The target is a PIN domain-containing protein: MASKIFIDANVLLDFTLKRDNYPVTRQLFSHIVAGKVAAFVTPSVIHITAYWLVKAYGNSKTKEILLGLLAHIKVIDTSHEIVLNAISSRMTDIEDALQYYTALHFQTDYFISEDKKLKKSAIASLPVFTVKEFLALL

The starting binder is an antibody Fv: VH: QVQLVQSGAEVKKPGASVKVSCKASGYTLSYYAIHWVRQAPGQGLEWMGYIVRFFGLDKYNEKFKGKATMTSDTSASTAYMELSSLRSDDTAVYYCARLGQGGPSALLYWGQGTTVTVSS VL: DIVMTQSPSTLSASVGDRVTITCKASQSVSSFLAWYQQKPGKAPKLLISDASTLQSGVPSRFSGSGSGTEFTLTISSLQPDDFATYFCQQSYDDTYTFGQGTKLEIK

Predicted structure:
Amino acid sequence: MASKIFIDANVLLDFTLKRDNYPVTRQLFSHIVAGKVAAFVTPSVIHITAYWLVKAYGNSKTKEILLGLLAHIKVIDTSHEIVLNAISSRMTDIEDALQYYTALHFQTDYFISEDKKLKKSAIASLPVFTVKEFLALL
Amino acid sequence: QVQLVQSGAEVKKPGASVKVSCKASGYTLSYYAIHWVRQAPGQGLEWMGYIVRFFGLDKYNEKFKGKATMTSDTSASTAYMELSSLRSDDTAVYYCARLGQGGPSALLYWGQGTTVTVSS
Amino acid sequence: DIVMTQSPSTLSASVGDRVTITCKASQSVSSFLAWYQQKPGKAPKLLISDASTLQSGVPSRFSGSGSGTEFTLTISSLQPDDFATYFCQQSYDDTYTFGQGTKLEIK
Repeated sequence: MASKIFIDANVLLDFTLKRDNYPVTRQLFSHIVAGKVAAFVTPSVIHITAYWLVKAYGNSKTKEILLGLLAHIKVIDTSHEIVLNAISSRMTDIEDALQYYTALHFQTDYFISEDKKLKKSAIASLPVFTVKEFLALL
Repeated sequence: QVQLVQSGAEVKKPGASVKVSCKASGYTLSYYAIHWVRQAPGQGLEWMGYIVRFFGLDKYNEKFKGKATMTSDTSASTAYMELSSLRSDDTAVYYCARLGQGGPSALLYWGQGTTVTVSS
Repeated sequence: DIVMTQSPSTLSASVGDRVTITCKASQSVSSFLAWYQQKPGKAPKLLISDASTLQSGVPSRFSGSGSGTEFTLTISSLQPDDFATYFCQQSYDDTYTFGQGTKLEIK
């Protein structure tokens, strides 16, 4: 079965803004569009991504990009209970905690982020991998 | 409802080229991979490659690099596959195909096929 | 390339029979395996994805099993509409190789 991964906003931005990590994120997205990896985000990851894409490309192009991503990436919900668990956790970055605990409760296999601090805070059932580390598993 | 409708049969001489079209409806063509698969007469299926126009992603079977060129026209909702320097062993039915929504990695939607015949 | 080898190449059976077709991979493809049905003059039709997931609208008499290097397609009670050629395909790597096909004929 295809691995289920959660993708943070910076991974989406690396791909869509063609930032320095674009070559590695391009490889990840090729696996996603090929149906080999199941990818998930939250509405707030979309919100963060949209904010920066609008600044770079304007509203109309941003809508096109987001619809293209969402053809392959599914949005999952964050419940009241998940928010409470995230804020009560020892993760100091509230945004990271909200995304991480949503991915954990949805039972994704990996959380994909370049954030080393988040990686240190991860629990065993949901490891945090960089894009490069995840691709090495495939 | 996703539909893929291909151009009609082609008869070509060796050395010519052919461009097969695949018109997509029911979805945004450029967001999804369009795969090309061939089937020589009386033979099995052979994967040629795919292209995802919007994301600038493609993969070619090494056998067809330099032989096949996959493109698409977003405004016409049409994918194309062009074969150059045709030989008699390029005679086959050529299919365009697409995955289902959100995976899995399996070809759910198929065009009806385009027969290309190369003969002197 | 990952070579996919189907057996048997041709299978004769009667309506009502239980039929099994196998597909072997030259290396592990995990569960990245699909089964297709093809009738003469028609495009292939997806039956099974991810080794065992039945595609919507495909009759429940079709089932798939296996992982790694060995996979089976089973038709529990053969119907007249099932006489066709069957192909497996791996999507584990970027070669997307198909098996050579199994022709299922009426006995």

The site spans the target's helical surface around Phe15, Arg26, Val33 and Glu64 to His72, plus the N-terminus and the loop holding Gly35 and Lys36. Antibody residues are marked VH or VL, unmarked residues belong to the target, and numbering is sequential along each chain. All structures and binding effects here are computed, not measured in a laboratory.

What does VL D93S do to the starting design? It is predicted to be deleterious. The backbone hydrogen bond from this position to Lys36 survives, but VL Tyr96 shifts from that lysine to the Ala34 backbone, and VL Asp50 leaves Met1. The cost may therefore be indirect.

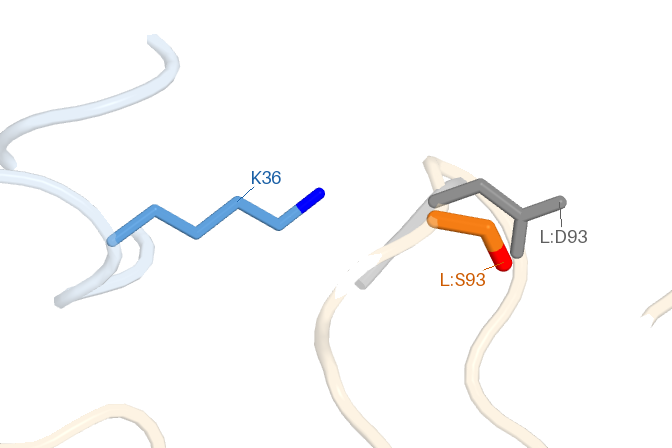
VL D93S beside Lys36, with the old side chain gray, the new one orange and the target blue. These views use one predicted model apiece and draw its polar contacts as dashes; a bond that most other predictions lack is treated as absent in the text.

How does VH F55A fare? It comes out far behind in the prediction. The phenylalanine, in CDR-H2, rests against Phe15, Gly68 and Leu69, and with alanine the antibody cannot be placed reliably. A methyl group is probably too small to cover this hydrophobic patch.

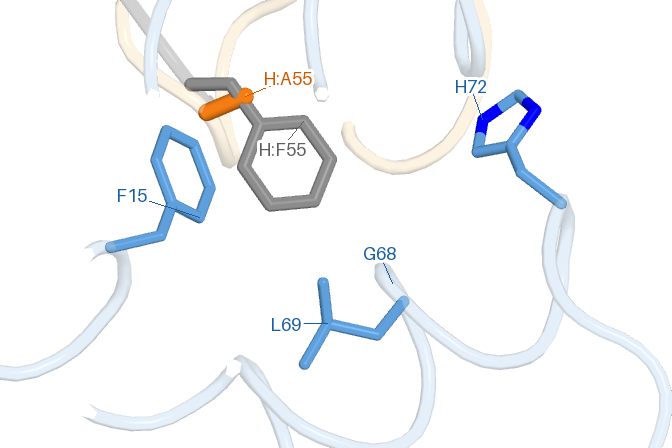
VH F55A with Phe15, Gly68, Leu69 and His72.

What about removing a hydroxyl with VH Y31F? This is predicted to be beneficial and becomes the working design. The CDR-H1 residue trades a hydrogen bond to the Glu64 backbone for packing against Glu64, while keeping its contacts with Leu67, Gly68 and His72. The ring seems to matter more than the hydroxyl.

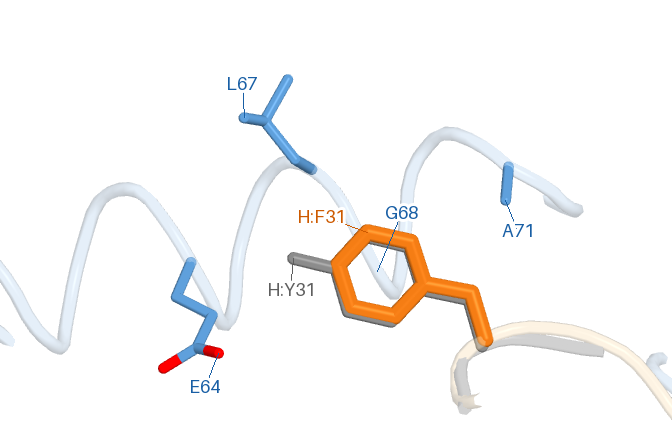
VH Y31F with Glu64, Leu67, Gly68 and Ala71.

What happens when VH F54L joins VL Q55A and Y96R? The design is inferior by the score. VH Leu54 keeps Glu64 but loses Ile65, while VL position 55 has no lasting contact either way. VL Arg96 bonds to the Ala34 backbone, abandoning the tyrosine's hold on Lys36. A positive charge near that lysine may be unwelcome, though the mutations are not separated here.

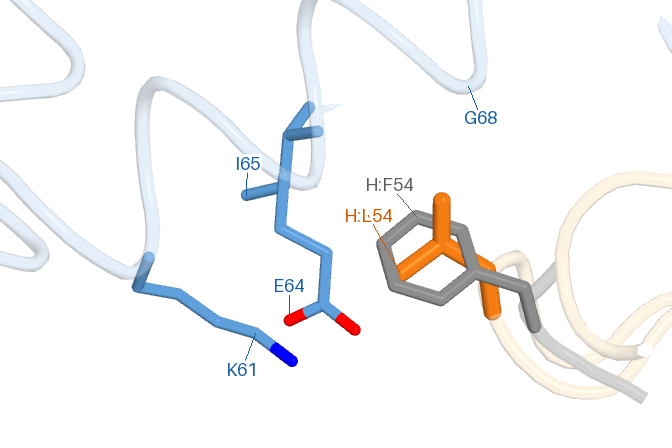
VH F54L with Lys61, Glu64, Ile65 and Gly68.

Where does VH F31E land? It is expected to be a much weaker binder. The ring lies across Glu64, Leu67 and Gly68, whereas glutamate yields no dependable complex. It likely sacrifices that packing while bringing a negative charge up to Glu64.

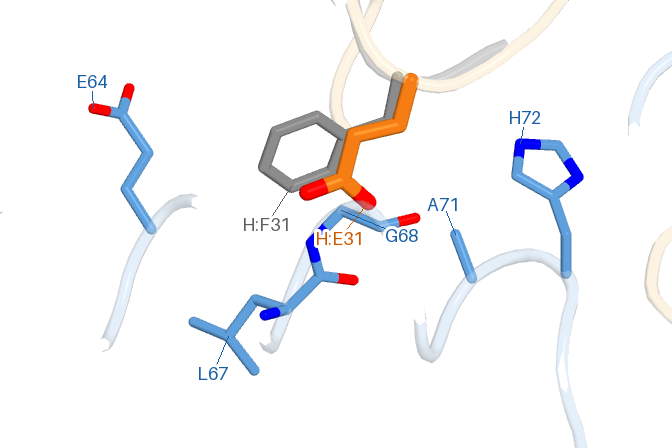
VH F31E, laid onto the earlier pose, near Glu64, Leu67, Gly68 and His72.

How do VH Y50L and S105N work with VL S91W? Together they are predicted to be strongly deleterious. Beforehand, VH Ser105 bonds to the Ala34 backbone and sits against Gly35, VH Tyr50 grazes Ser30 and Ala34, and VL Ser91 brushes Lys36. Afterward, no convincing binding mode emerges, so the blame cannot be divided.

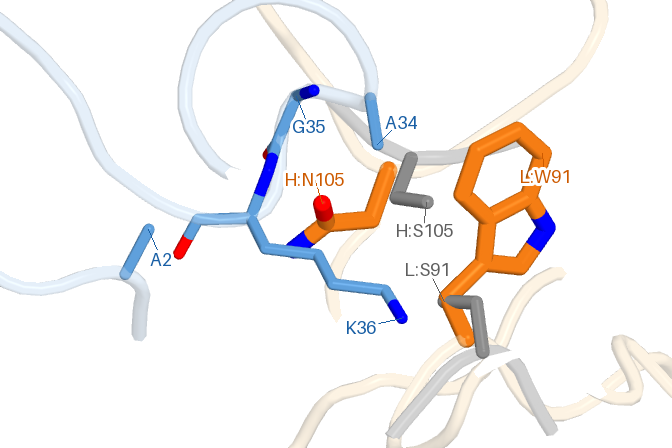
VH S105N and VL S91W with Ala2, Ala34, Gly35 and Lys36.

What is the effect of VH Y32I? The prediction puts it far behind the working design. The CDR-H1 tyrosine leans on Ala71 and His72, which isoleucine hardly reaches, and VH Gln101 loses its bond to the Ala71 backbone. A branched side chain apparently cannot replace the ring's broad face.

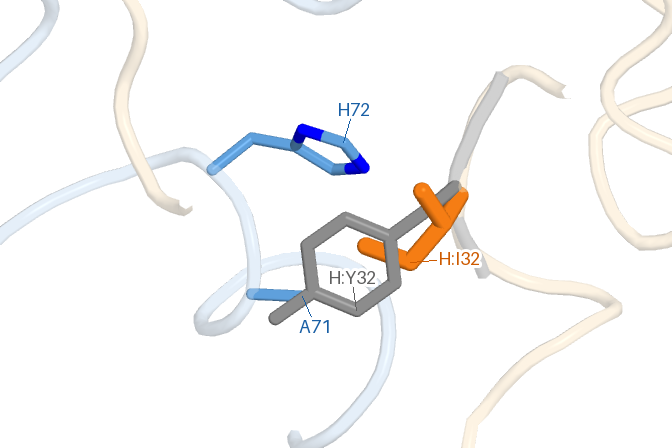
VH Y32I with Ala71 and His72.

And VH Y32G combined with VL F32L and Y96A? This design is far inferior by the score. VH Gly32 only skims Ala71 and His72, VL Leu32 loses Ala2 and Lys36, and VL Ala96 also releases Lys36. New contacts form elsewhere, but they seem unable to offset the removal of three aromatic rings.

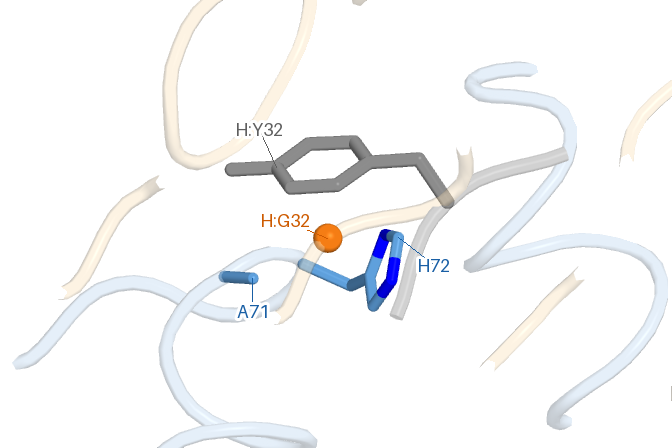
VH Y32G with Ala71 and His72.

What does VL S91W do alone? It is predicted to be strongly deleterious. The CDR-L3 serine brushes Lys36, and tryptophan makes only glancing contact with Ala34 and Lys36. These contacts do not explain the loss, although the position may lack room for so large a ring.

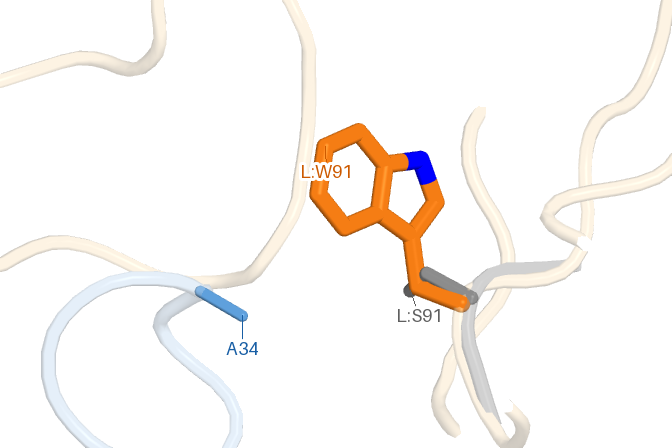
VL S91W beside Ala34.

How about VH G103F, in CDR-H3? It comes out ahead in the prediction and joins VH Y31F in the working design. Where glycine only grazes Gly35, phenylalanine settles against Gly35, Val37 and Ala38. VH Gln101 and VH Ser105 each lose a hydrogen bond, suggesting that the added packing outweighs those polar contacts.

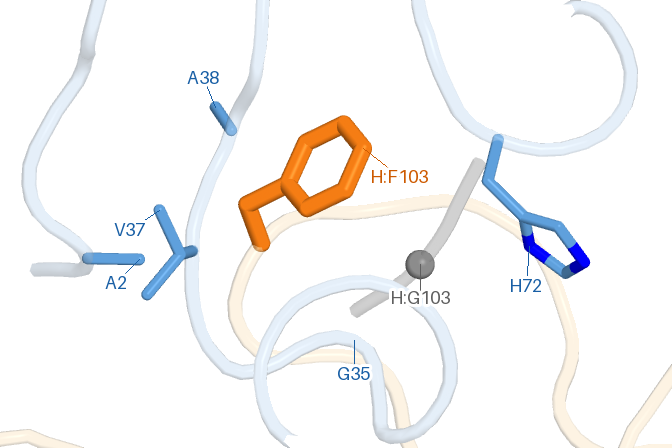
VH G103F near Gly35, Val37 and Ala38, with the old binder laid onto the new pose.

What follows from VH V52D, F54D and L99I? A much weaker binder is expected. The original residues contact Val33, Glu64 with Ile65, and Ala34, respectively, and the variant has no trustworthy placement. Putting aspartates beside hydrophobic groups and acidic Glu64 is a plausible cause, though VH L99I may contribute.

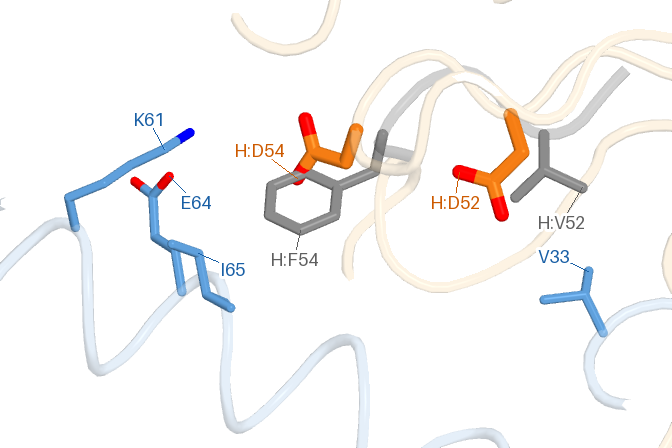
VH F54D and V52D with Val33, Lys61, Glu64 and Ile65.

How do VH Y32F and F103L fare alongside VL F32E? They fall far behind in the prediction. VH Phe32 retains Ala71 and His72, but VH Leu103 loses Val37 and Ala38. VL Glu32 gains a salt bridge to Lys36 while giving up Ala2. The new charge pair apparently cannot repay the lost packing.

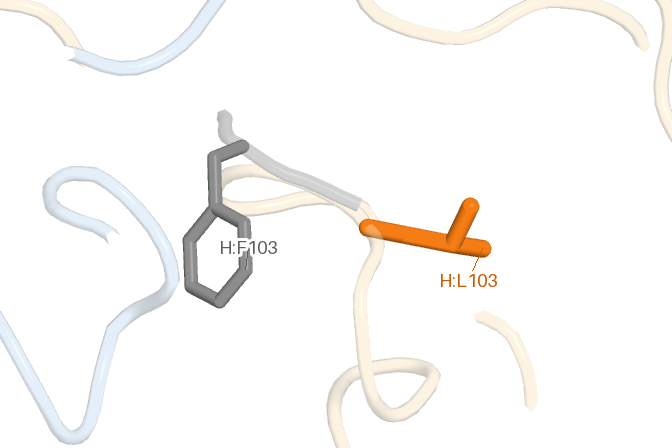
VH F103L, with the old binder laid onto the new pose and no target residue near enough to draw.

What about VH I34V, V52H and F54L? The trio is superior by the score and enters the working design. VH position 34 has no lasting target contact before or after, VH His52 meets Val33 as valine does, and VH Leu54 keeps Glu64 but loses Ile65. With packing also lost elsewhere, the contacts do not explain the gain. VH F54L has now appeared in both a losing and a winning design, so its own effect is unclear.

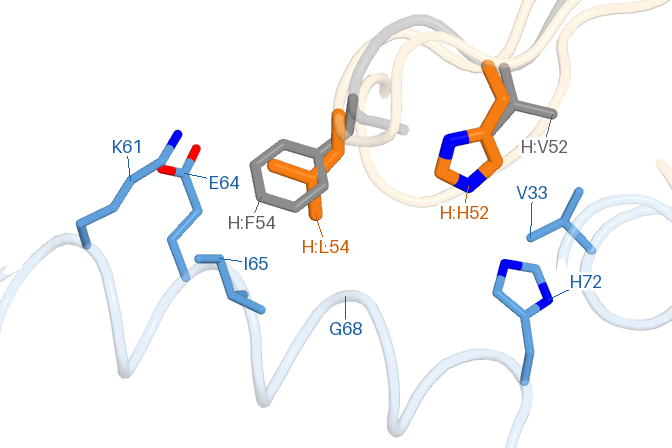
VH F54L and V52H with Val33, Glu64, Ile65 and His72.

Where do VH F31L and G56E, with VL F32V, leave the design? It is expected to be a weaker binder. VH Leu31 keeps the ring's contacts, and VH Glu56 adds a salt bridge to Lys18. However, VL Val32 loses Ala2 and Lys36, and VH Phe103 loses Gly35 and a backbone bond to Ala2. Loosening this region may outweigh the salt bridge.

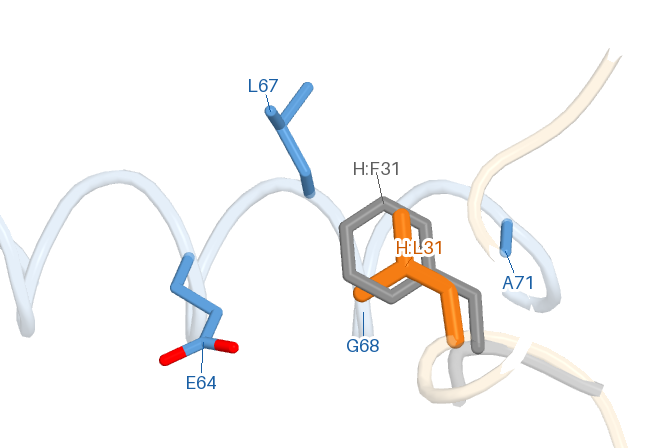
VH F31L with Glu64, Leu67, Gly68 and Ala71.

The best design carries VH Y31F, I34V, V52H, F54L and G103F. Its interface is modelled with confidence, and it is predicted to be far superior to the start.

Its sequence is: VH: QVQLVQSGAEVKKPGASVKVSCKASGYTLSFYAVHWVRQAPGQGLEWMGYIHRLFGLDKYNEKFKGKATMTSDTSASTAYMELSSLRSDDTAVYYCARLGQGFPSALLYWGQGTTVTVSS VL: DIVMTQSPSTLSASVGDRVTITCKASQSVSSFLAWYQQKPGKAPKLLISDASTLQSGVPSRFSGSGSGTEFTLTISSLQPDDFATYFCQQSYDDTYTFGQGTKLEIK

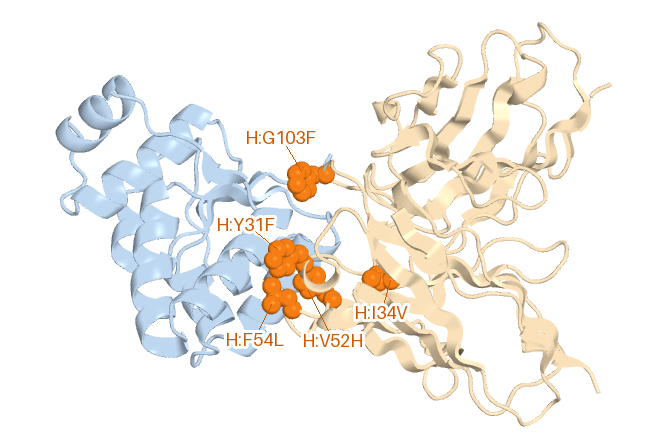
The final complex, with the target pale blue, the binder pale orange and the mutated side chains as orange spheres.

For this target, the predictions favor aromatic packing. On the helices, that means VH Phe31 over Leu67 and Gly68, VH Tyr32 against Ala71 and His72, and VH Phe55 on the Phe15 and Leu69 patch. VH Phe103 extends the coverage to Gly35, Val37 and Ala38. VH Val34, VH His52 and VH Leu54 are supported only as a set.

Around Lys36, the favored designs keep the rings of VL Phe32 and VL Tyr96, the acids VL Asp93 and VL Asp94 (the latter forming a salt bridge), and the small VL Ser91. The predictions argue against a negative charge at VH position 31, tryptophan at VL position 91, and smaller aliphatic residues at VH positions 32 and 55. Less directly, they also discourage aspartates at VH positions 52 and 54, and giving up packing to gain a salt bridge.